The target is a ribosomal protein eL8/eL30/eS12/Gadd45 domain-containing protein from Dethiosulfovibrio, possibly a single domain of it.

Target sequence: MNVAELTEGRRFVGFKQVRRELLRGNVRKVFIAADADVLMIQEITHICSERGVPVETVDSMASLGRACVIDRGAATAALQRDDRC

Starting nanobody, numbered sequentially along the chain: QVQLQESGGGLVQAGGSLRLSCAASGRTSSISIMGWFRQAPGKEREFVAAINLRLGTTNYADSVKGRFTISRDNAKNTVYLQMNSLKPEDTAVYYCAAFELERGSPPITYWGQGTQVTVSS

Structure prediction before any mutation:
């Protein structure tokens, strides 16, 4: 598990934000917690598959929240795609 | 690497009951969640019920709460869906699903071939 990437750039945290930015094409990688709601896991994984976005499982919402440096758990987080001209 | 086999579908009159079974085989030790989805003709596949195999917690779609119960047999890697008070709207192909959620890997979903449930009025 390599969540160090969450500390180095723009990121999105939480199901609504990650889903929105995935659909907008702004995401280059997704992390999802193994103890998240199965419907969230299924929906995020499906969108990632359709859009060719890699996804990685992390142990828990607590671990992912800590990696995002927030004071709560996170079901999912995403890395923003690089802006290239 | 994981195979799912559904059974128990069929034709039943409205108000009746059916029990679906799904047996998992292969490398099942990493399967974290098993559940059921259904798809009626011309509609998208929709969630029905799921059970977390470690915690035993269950989750249901609103449309089936109080009528359907998901359970498991720990000794056989088998999950069941007890469907009571069936309605014509429950008519669909029911698919078993298994979710592999390993740290550091992408989530993997395995699907069965489906079993037809038809509820006549």
């Amino acid at each position: 598990m390599n969540v160090a990437e969450l500390t180095e750039g723009r990121r999105f945290v939480g199901f609504k934000q990650v889903r929105r930015e995935l659909l907008r094409g702004n995401v280059r990688k997704v992390f999802i917690a193994a103890d998240a709601d199965v419907l969230m896991i299924q929906e995020i994984t499906h969108i990632c598959s359709e859009r060719g976005v890699p996804v990685e499982t992390v142990d828990s919402m607590a671990s992912l929240g800590r990696a995002c440096v927030i004071d709560r758990g996170a079901a999912t987080a995403a890395l923003q795609r690089d802006d290239r001209c | 690497q994981v195979q799912l086999q559904e059974s128990g579908g069929g034709l039943v009159q409205a108000g009746g009951s059916l029990r679906l079974s799904c047996a998992a085989s292969g490398r099942t030790s990493s399967i974290s969640i098993m559940g059921w989805f259904r798809q009626a003709p011309g509609k998208e596949r929709e969630f029905v019920a799921a059970i977390n195999l470690r915690l035993g917690t269950t989750n249901y779609a609103d449309s089936v709460k109080g009528r359907f119960t998901i359970s498991r047999d720990n000794a056989k890697n088998t999950v069941y869906l007890q469907m009571n008070s069936l309605k014509p709207e429950d008519t669909a192909v029911y698919y078993c699903a298994a979710f592999e959620l390993e740290r550091g890997s992408p989530p993997i979903t395995y699907w069965g071939q489906g079993t037809q449930v038809t509820v006549s009025s």

Every structure here, and every gain, loss or tie, is a computational estimate rather than a measurement.

The first variant, p.Arg103Trp/p.Pro107Phe, alters the binder's CDR3 loop. Arg103 lies against the target's Met1 and forms a salt bridge with its Asp59, while Pro107 nestles among target Ile32, Ile41 and Val55. The pair is expected to hurt badly, and the starting design remains the running best. No reliable bound structure emerges. The aromatic rings may be too bulky, though their separate effects are unknown.

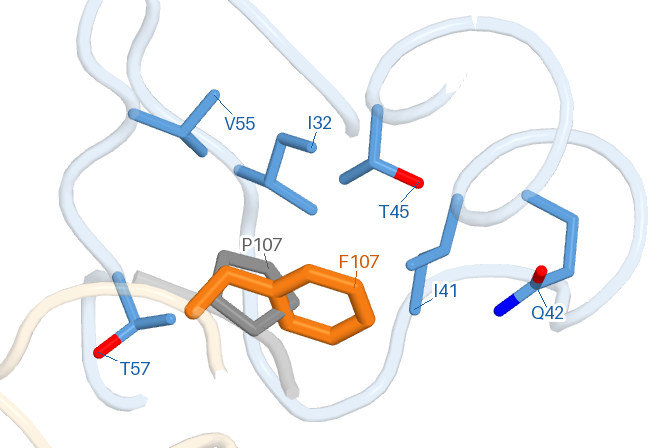
p.Pro107Phe near target Ile32, Ile41 and Val55, with the old side chain in gray, the new one in orange and target residues in blue. In every panel, a dashed line is a polar contact in that particular model; the text counts only contacts that most of the models share.

In p.Arg103Tyr/p.Pro106Ala, the same arginine is replaced along with Pro106, which rests on Val55 in a target strand. This is expected to hurt. Tyr103 hydrogen-bonds to the target's Met1 backbone and touches its Val58 and Asp59, but the salt bridge is gone. Ala106 still reaches Val55, while the binder's Pro107 loses target Ile32, perhaps because the loop settles differently without the neighboring proline.

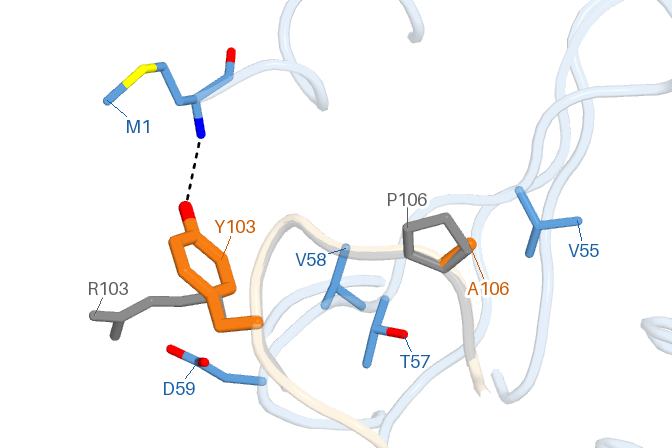
p.Arg103Tyr/p.Pro106Ala with target Met1, Val55, Val58 and Asp59.

The edit p.Pro106Ile changes only the proline on target Val55. It is expected to hurt severely, and the complex cannot be modelled with confidence. Isoleucine is hydrophobic too, so the position probably depends on proline's compact shape or its restraint of the backbone.

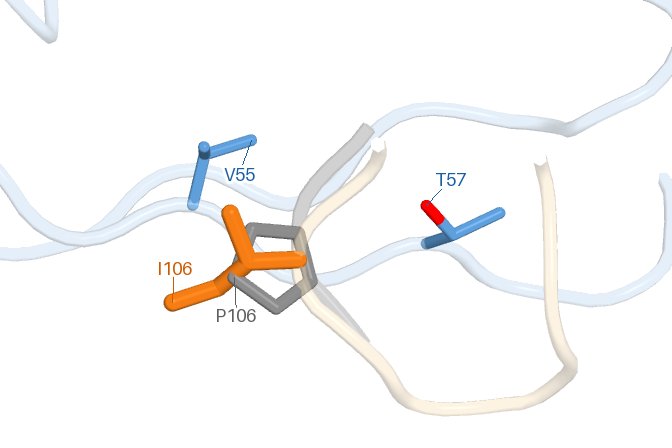
p.Pro106Ile, overlaid on the earlier design's pose, with target Val55 and Thr57.

Next, p.Arg103Lys/p.Ser105Asn replaces the salt-bridging arginine and a serine that hydrogen-bonds through its backbone to target Thr57. Little change is expected, and the running best stands. Asn105 keeps those bonds, as a main-chain interaction allows. Lys103 touches target Asp59 without the salt bridge or the Met1 contact, suggesting that neither is essential.

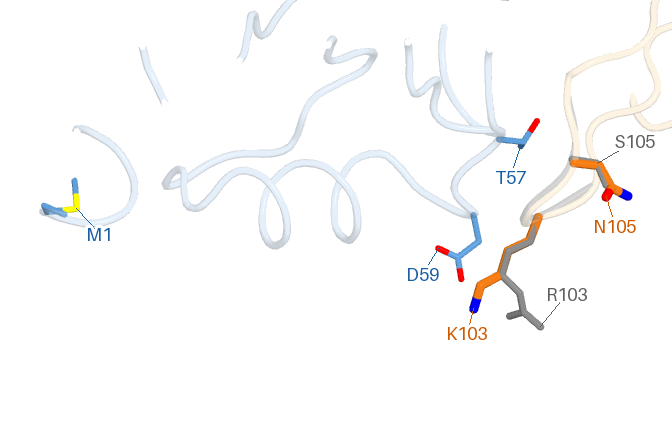
p.Arg103Lys/p.Ser105Asn with target Met1, Thr57 and Asp59.

The binder's Gly104, which shares a backbone hydrogen bond with target Thr57, is the site of p.Gly104Asp. The edit is expected to hurt. Asp104 preserves the bond and adds contact with target Met1, but the binder's Pro107 slips off target Ile32. Accommodating a side chain here may displace the rest of the loop.

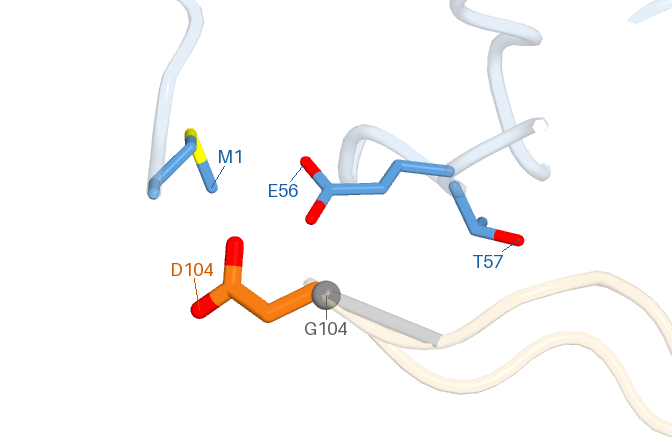
p.Gly104Asp with target Met1, Glu56 and Thr57.

Variant p.Leu101Ile/p.Pro106Gln changes a CDR3 leucine lying against target Ala34 and Ile41, together with the proline on Val55. The combination is expected to hurt greatly and yields no dependable binding geometry. Losing the proline could be enough, so this says little about isoleucine at 101.

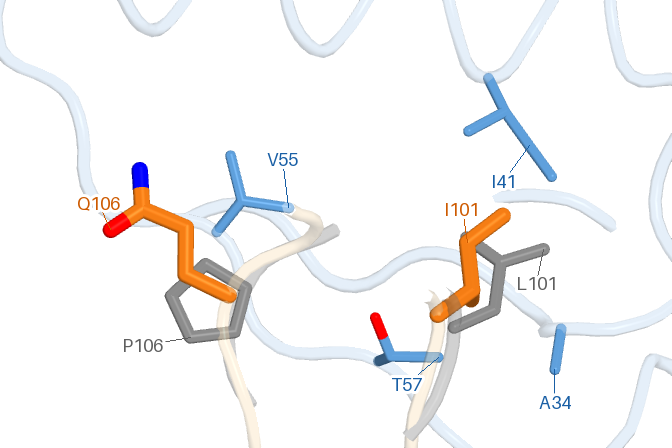
p.Leu101Ile/p.Pro106Gln with target Ala34, Ile41, Val55 and Thr57.

With p.Gly104Tyr, the glycine bonded to target Thr57 gains an aromatic ring, a change that is expected to hurt. The backbone bond survives and Tyr104 meets target Met1, but the binder's Arg103 loses Met1 and its Pro107 loses Ile32. Since aspartate and tyrosine both set the design back, glycine's smallness or backbone freedom is probably what counts.

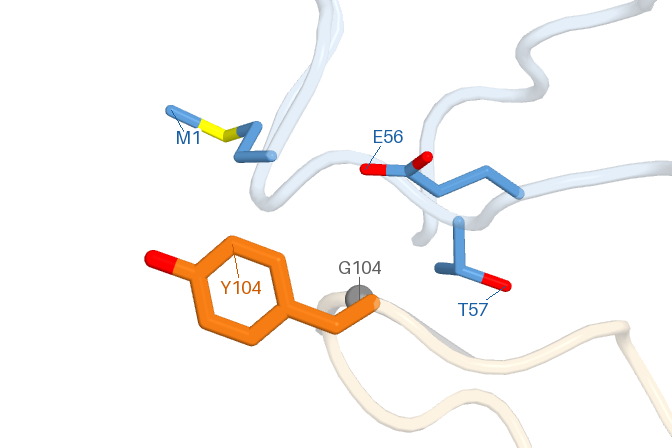
p.Gly104Tyr with target Met1, Glu56 and Thr57.

In p.Gly104Phe/p.Pro106Ala, both the glycine at target Thr57 and the proline at Val55 are exchanged. Together the edits are expected to hurt a great deal, leaving the binder's placement uncertain. Removing two residues with unusual backbone preferences may disrupt the loop's fit along the target strand.

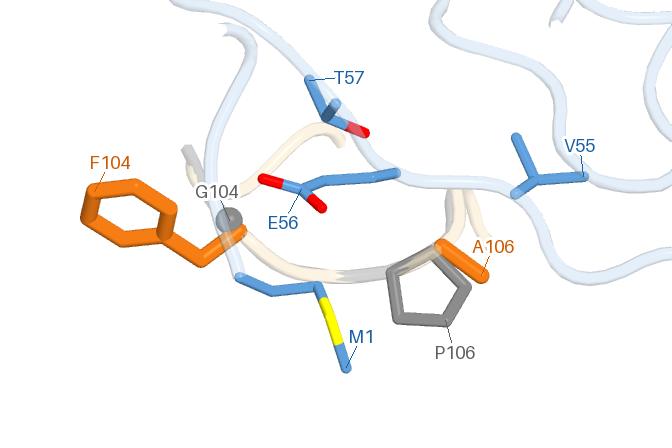
p.Gly104Phe/p.Pro106Ala with target Met1, Val55, Glu56 and Thr57.

Variant p.Phe99Arg/p.Pro106Ala pairs that same proline edit with one at CDR3's Phe99, which leans on Val38 and Gln42 in a target helix. It is expected to hurt sharply, and no trustworthy complex results. A charge beside nonpolar Val38 is plausibly costly, but the missing proline may share the blame.

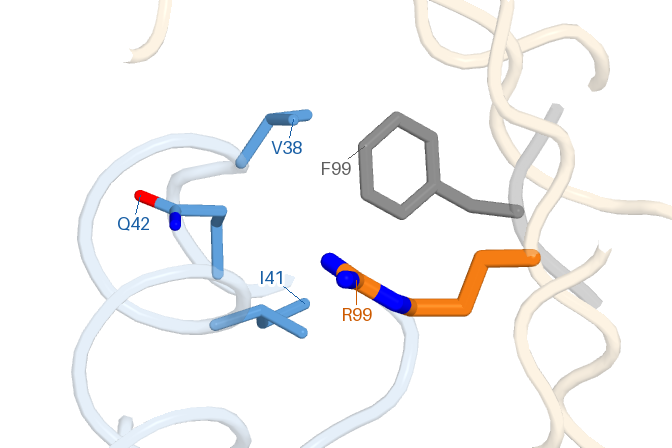
p.Phe99Arg with target Val38, Ile41 and Gln42.

Two arginines enter with p.Leu101Arg/p.Gly104Arg, replacing the leucine on target Ala34 and Ile41 and the glycine bonded to Thr57. These are expected to hurt heavily. The binding mode is unresolved, but long, charged side chains seem poorly suited to a hydrophobic contact and a site that favors glycine.

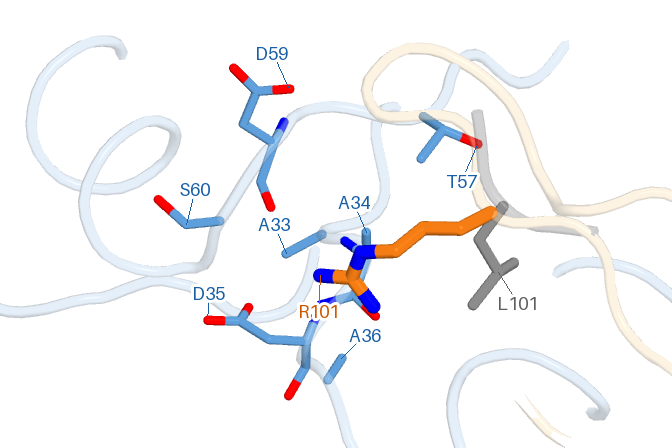
p.Leu101Arg, superimposed on the earlier design's pose, near target Ala34, Asp35, Thr57 and Asp59.

The edits p.Arg103Leu/p.Pro107Gln remove the bridge to target Asp59 and the proline among Ile32, Ile41 and Val55. Again the change is expected to hurt badly, with no credible bound arrangement. Because the bridge has already appeared dispensable, polar glutamine in a hydrophobic cluster is the likelier cause, though it is not tested alone.

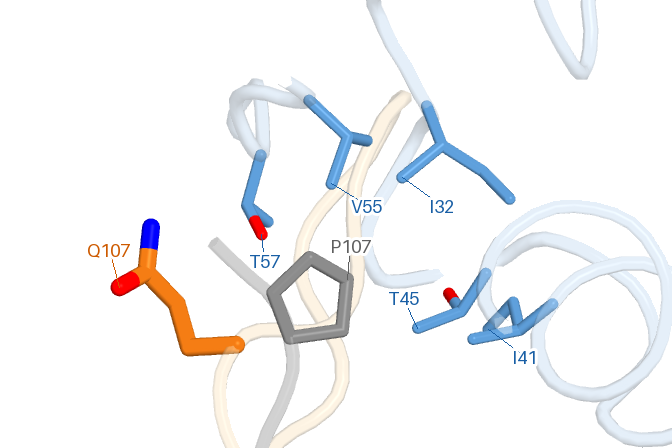
p.Pro107Gln, overlaid on the earlier design's pose, with target Ile32, Ile41 and Val55.

Both binder residues whose backbones bond to target Thr57 change in p.Gly104Tyr/p.Ser105Asp. This variant is expected to hurt severely and cannot be placed reliably on the target. It fares worse than the tyrosine alone, so aspartate appears to add a penalty, possibly through repulsion from the target's nearby Glu56.

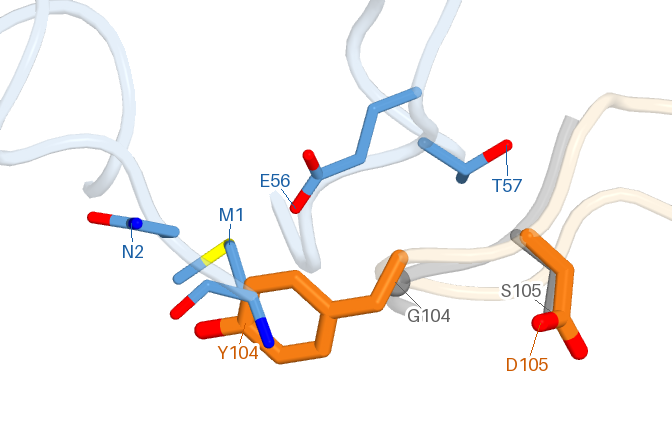
p.Gly104Tyr/p.Ser105Asp, laid onto the earlier design's pose, with target Met1, Asn2, Glu56 and Thr57.

The single edit p.Leu101Tyr enlarges the side chain touching target Ala34 and Ile41. It is expected to hurt greatly, and no well-defined complex is predicted. The space probably fits leucine too closely to accept a rigid ring with a polar tip.

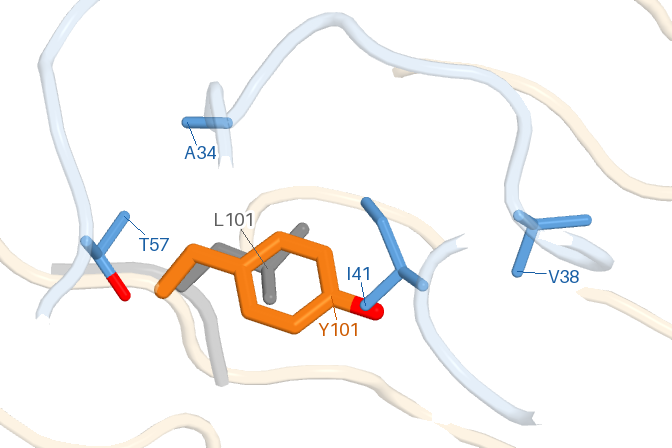
p.Leu101Tyr with target Ala34, Val38, Ile41 and Thr57.

Variant p.Ile33Leu/p.Pro106Asn changes a CDR1 isoleucine on target Val38 and the CDR3 proline on Val55. It is expected to hurt. Leu33 maintains the Val38 contact, whereas Asn106 only grazes target Val55 and Thr57, and the binder's Pro107 trades target Ile32 for Thr45. That shift points to the lost proline, without clearing the leucine.

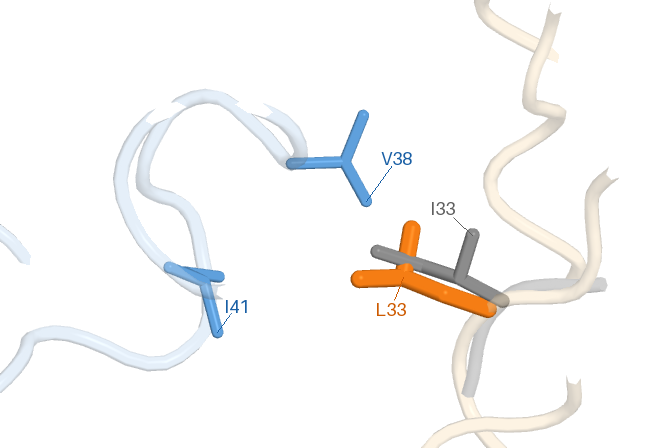
p.Ile33Leu with target Val38 and Ile41.

In p.Phe99Met/p.Ser105Arg, the edited residues are the phenylalanine on target Val38 and Gln42 and the serine bonded to Thr57. The pair is expected to help, and it becomes the running best. Met99 keeps both helix contacts and adds target Ile41, while Arg105 preserves the backbone bonds. Flexible methionine may fit the helix well, or arginine may complement the acidic residues nearby, although it forms no salt bridge.

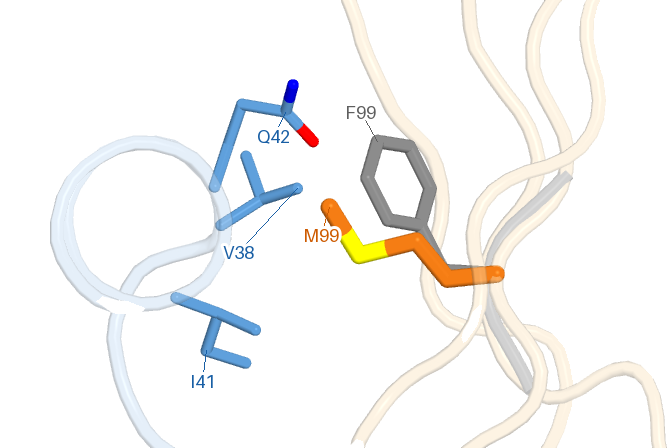
p.Phe99Met with target Val38, Ile41 and Gln42.

On that background, p.Thr109Ile replaces a CDR3 threonine that hydrogen-bonds to target Gln42. This edit is expected to help and is carried forward. Ile109 gives up the bond but lies against both Gln42 and Thr45, on successive turns of the target helix. Covering their nonpolar carbons is probably worth more than a hydrogen bond that water could also supply.

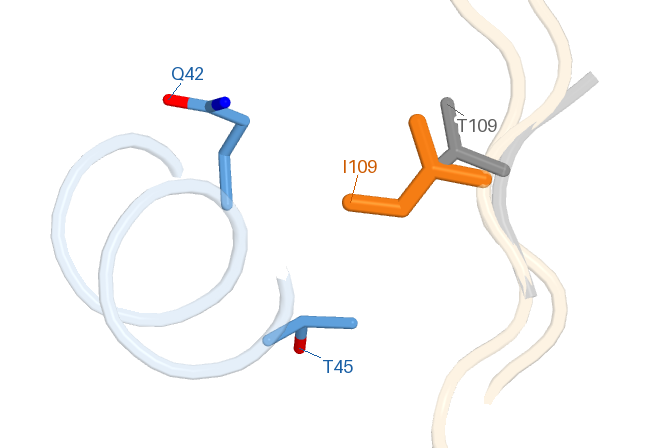
p.Thr109Ile with target Gln42 and Thr45.

Variant p.Asn52Arg/p.Met99Phe changes a CDR2 asparagine with no lasting target contact and reverts Met99, which by now touches only target Val38. It is expected to help, giving a new running best. Arg52 hydrogen-bonds to the backbone of target Ala34 and Ala36 and lies against Asp35, and Phe99 spans target Val38, Ile41 and Gln42. Meanwhile the binder's Phe47 loses Val38 and its Pro107 loses Ile41. Arginine's reach into the target loop is a plausible source of the gain, but the restored ring may also contribute.

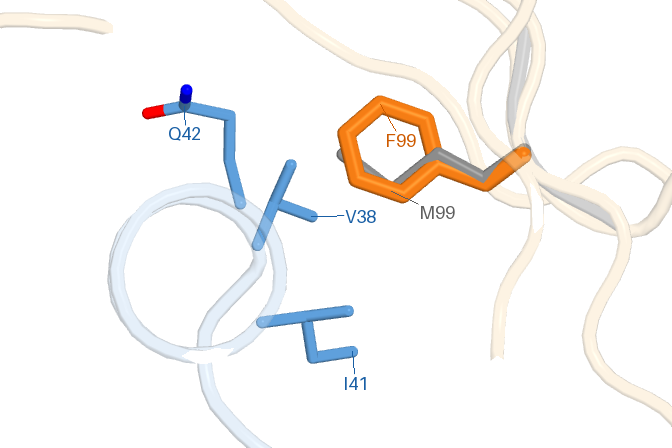
p.Met99Phe with target Val38, Ile41 and Gln42.

The edits p.Gly56Asp/p.Arg103Pro involve a CDR2 glycine that does not consistently meet the target and the arginine on target Met1 and Asp59. They are expected to make little difference and are not kept. Asp56 also makes no stable contact, Pro103 touches only Asp59, and the binder's Pro106 loses target Val55. The contacts do not explain why these losses cost so little.

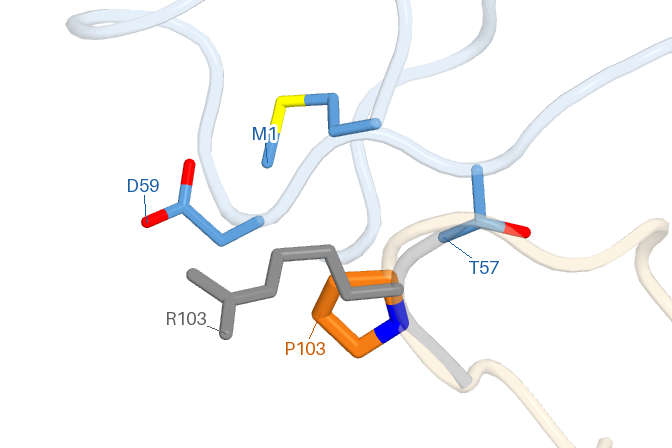
p.Arg103Pro with target Met1, Thr57 and Asp59.

In p.Ser32Ala/p.Arg103Pro, the same replacement of the salt-bridging arginine accompanies an edit to a CDR1 serine with no regular target partner. The expected effect is neutral, so the running best is unchanged. Ala32 gains no steady contact, and Pro103 again touches Asp59 alone. The salt bridge seems to add little, perhaps because water competes for both charges.

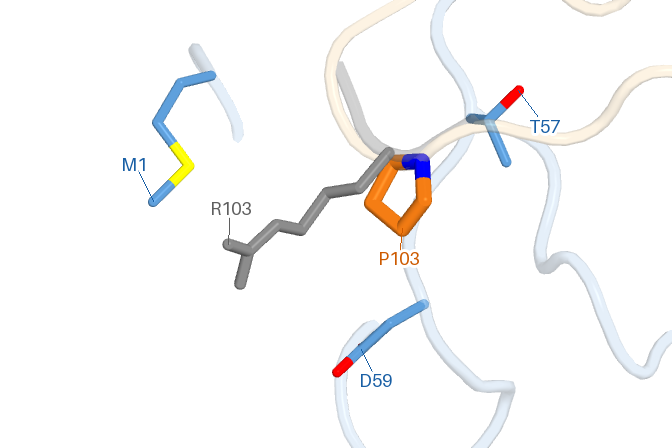
p.Arg103Pro beside target Met1, Thr57 and Asp59.

The best design overall is p.Asn52Arg/p.Ser105Arg/p.Thr109Ile, with Phe99 back as it began. It has a confidently modelled interface and is predicted to be far better than the start.

Its sequence: QVQLQESGGGLVQAGGSLRLSCAASGRTSSISIMGWFRQAPGKEREFVAAIRLRLGTTNYADSVKGRFTISRDNAKNTVYLQMNSLKPEDTAVYYCAAFELERGRPPIIYWGQGTQVTVSS

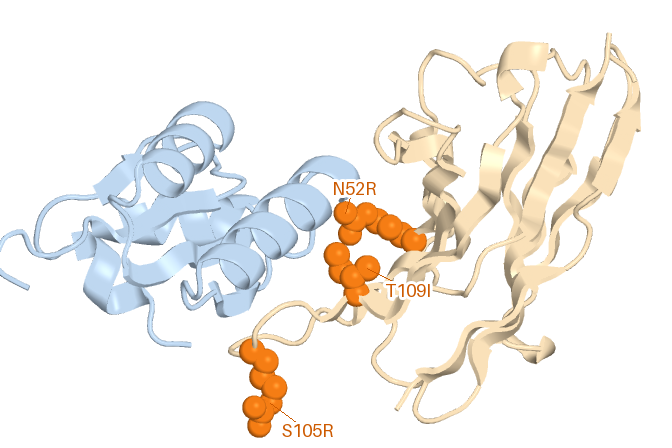
The whole final complex, with the target in pale blue, the binder in pale orange and side chains that differ from the start as orange spheres.

The predictions favor a binder that covers the target helix from Val38 to Thr45 with hydrophobic side chains. On the binder, Ile33 and Ala50 meet Val38, framework Phe37 meets Gln42, and Phe99 spans Val38, Ile41 and Gln42, with methionine also workable at 99. Leu101 fits against target Ala34 and Ile41, and isoleucine is preferred to threonine at 109. At 52, arginine offers long hydrogen-bond donors to the target's Ala34–Ala36 loop, though its benefit is seen only alongside another edit.

Along the target strand, the predictions favor preserving the shape of CDR3: Gly104 and the backbone of residue 105 bond to target Thr57, Pro106 rests on Val55, and Pro107 covers Ile32 and Val55. Position 105 accommodates serine, asparagine or arginine, and 103 appears to tolerate lysine or proline without a salt bridge. The changes to avoid are a side chain at 104, tyrosine at 101 and replacement of Pro106. On the weaker evidence of paired edits, so are replacement of Pro107, arginine at 99 or 101, and aspartate at 105.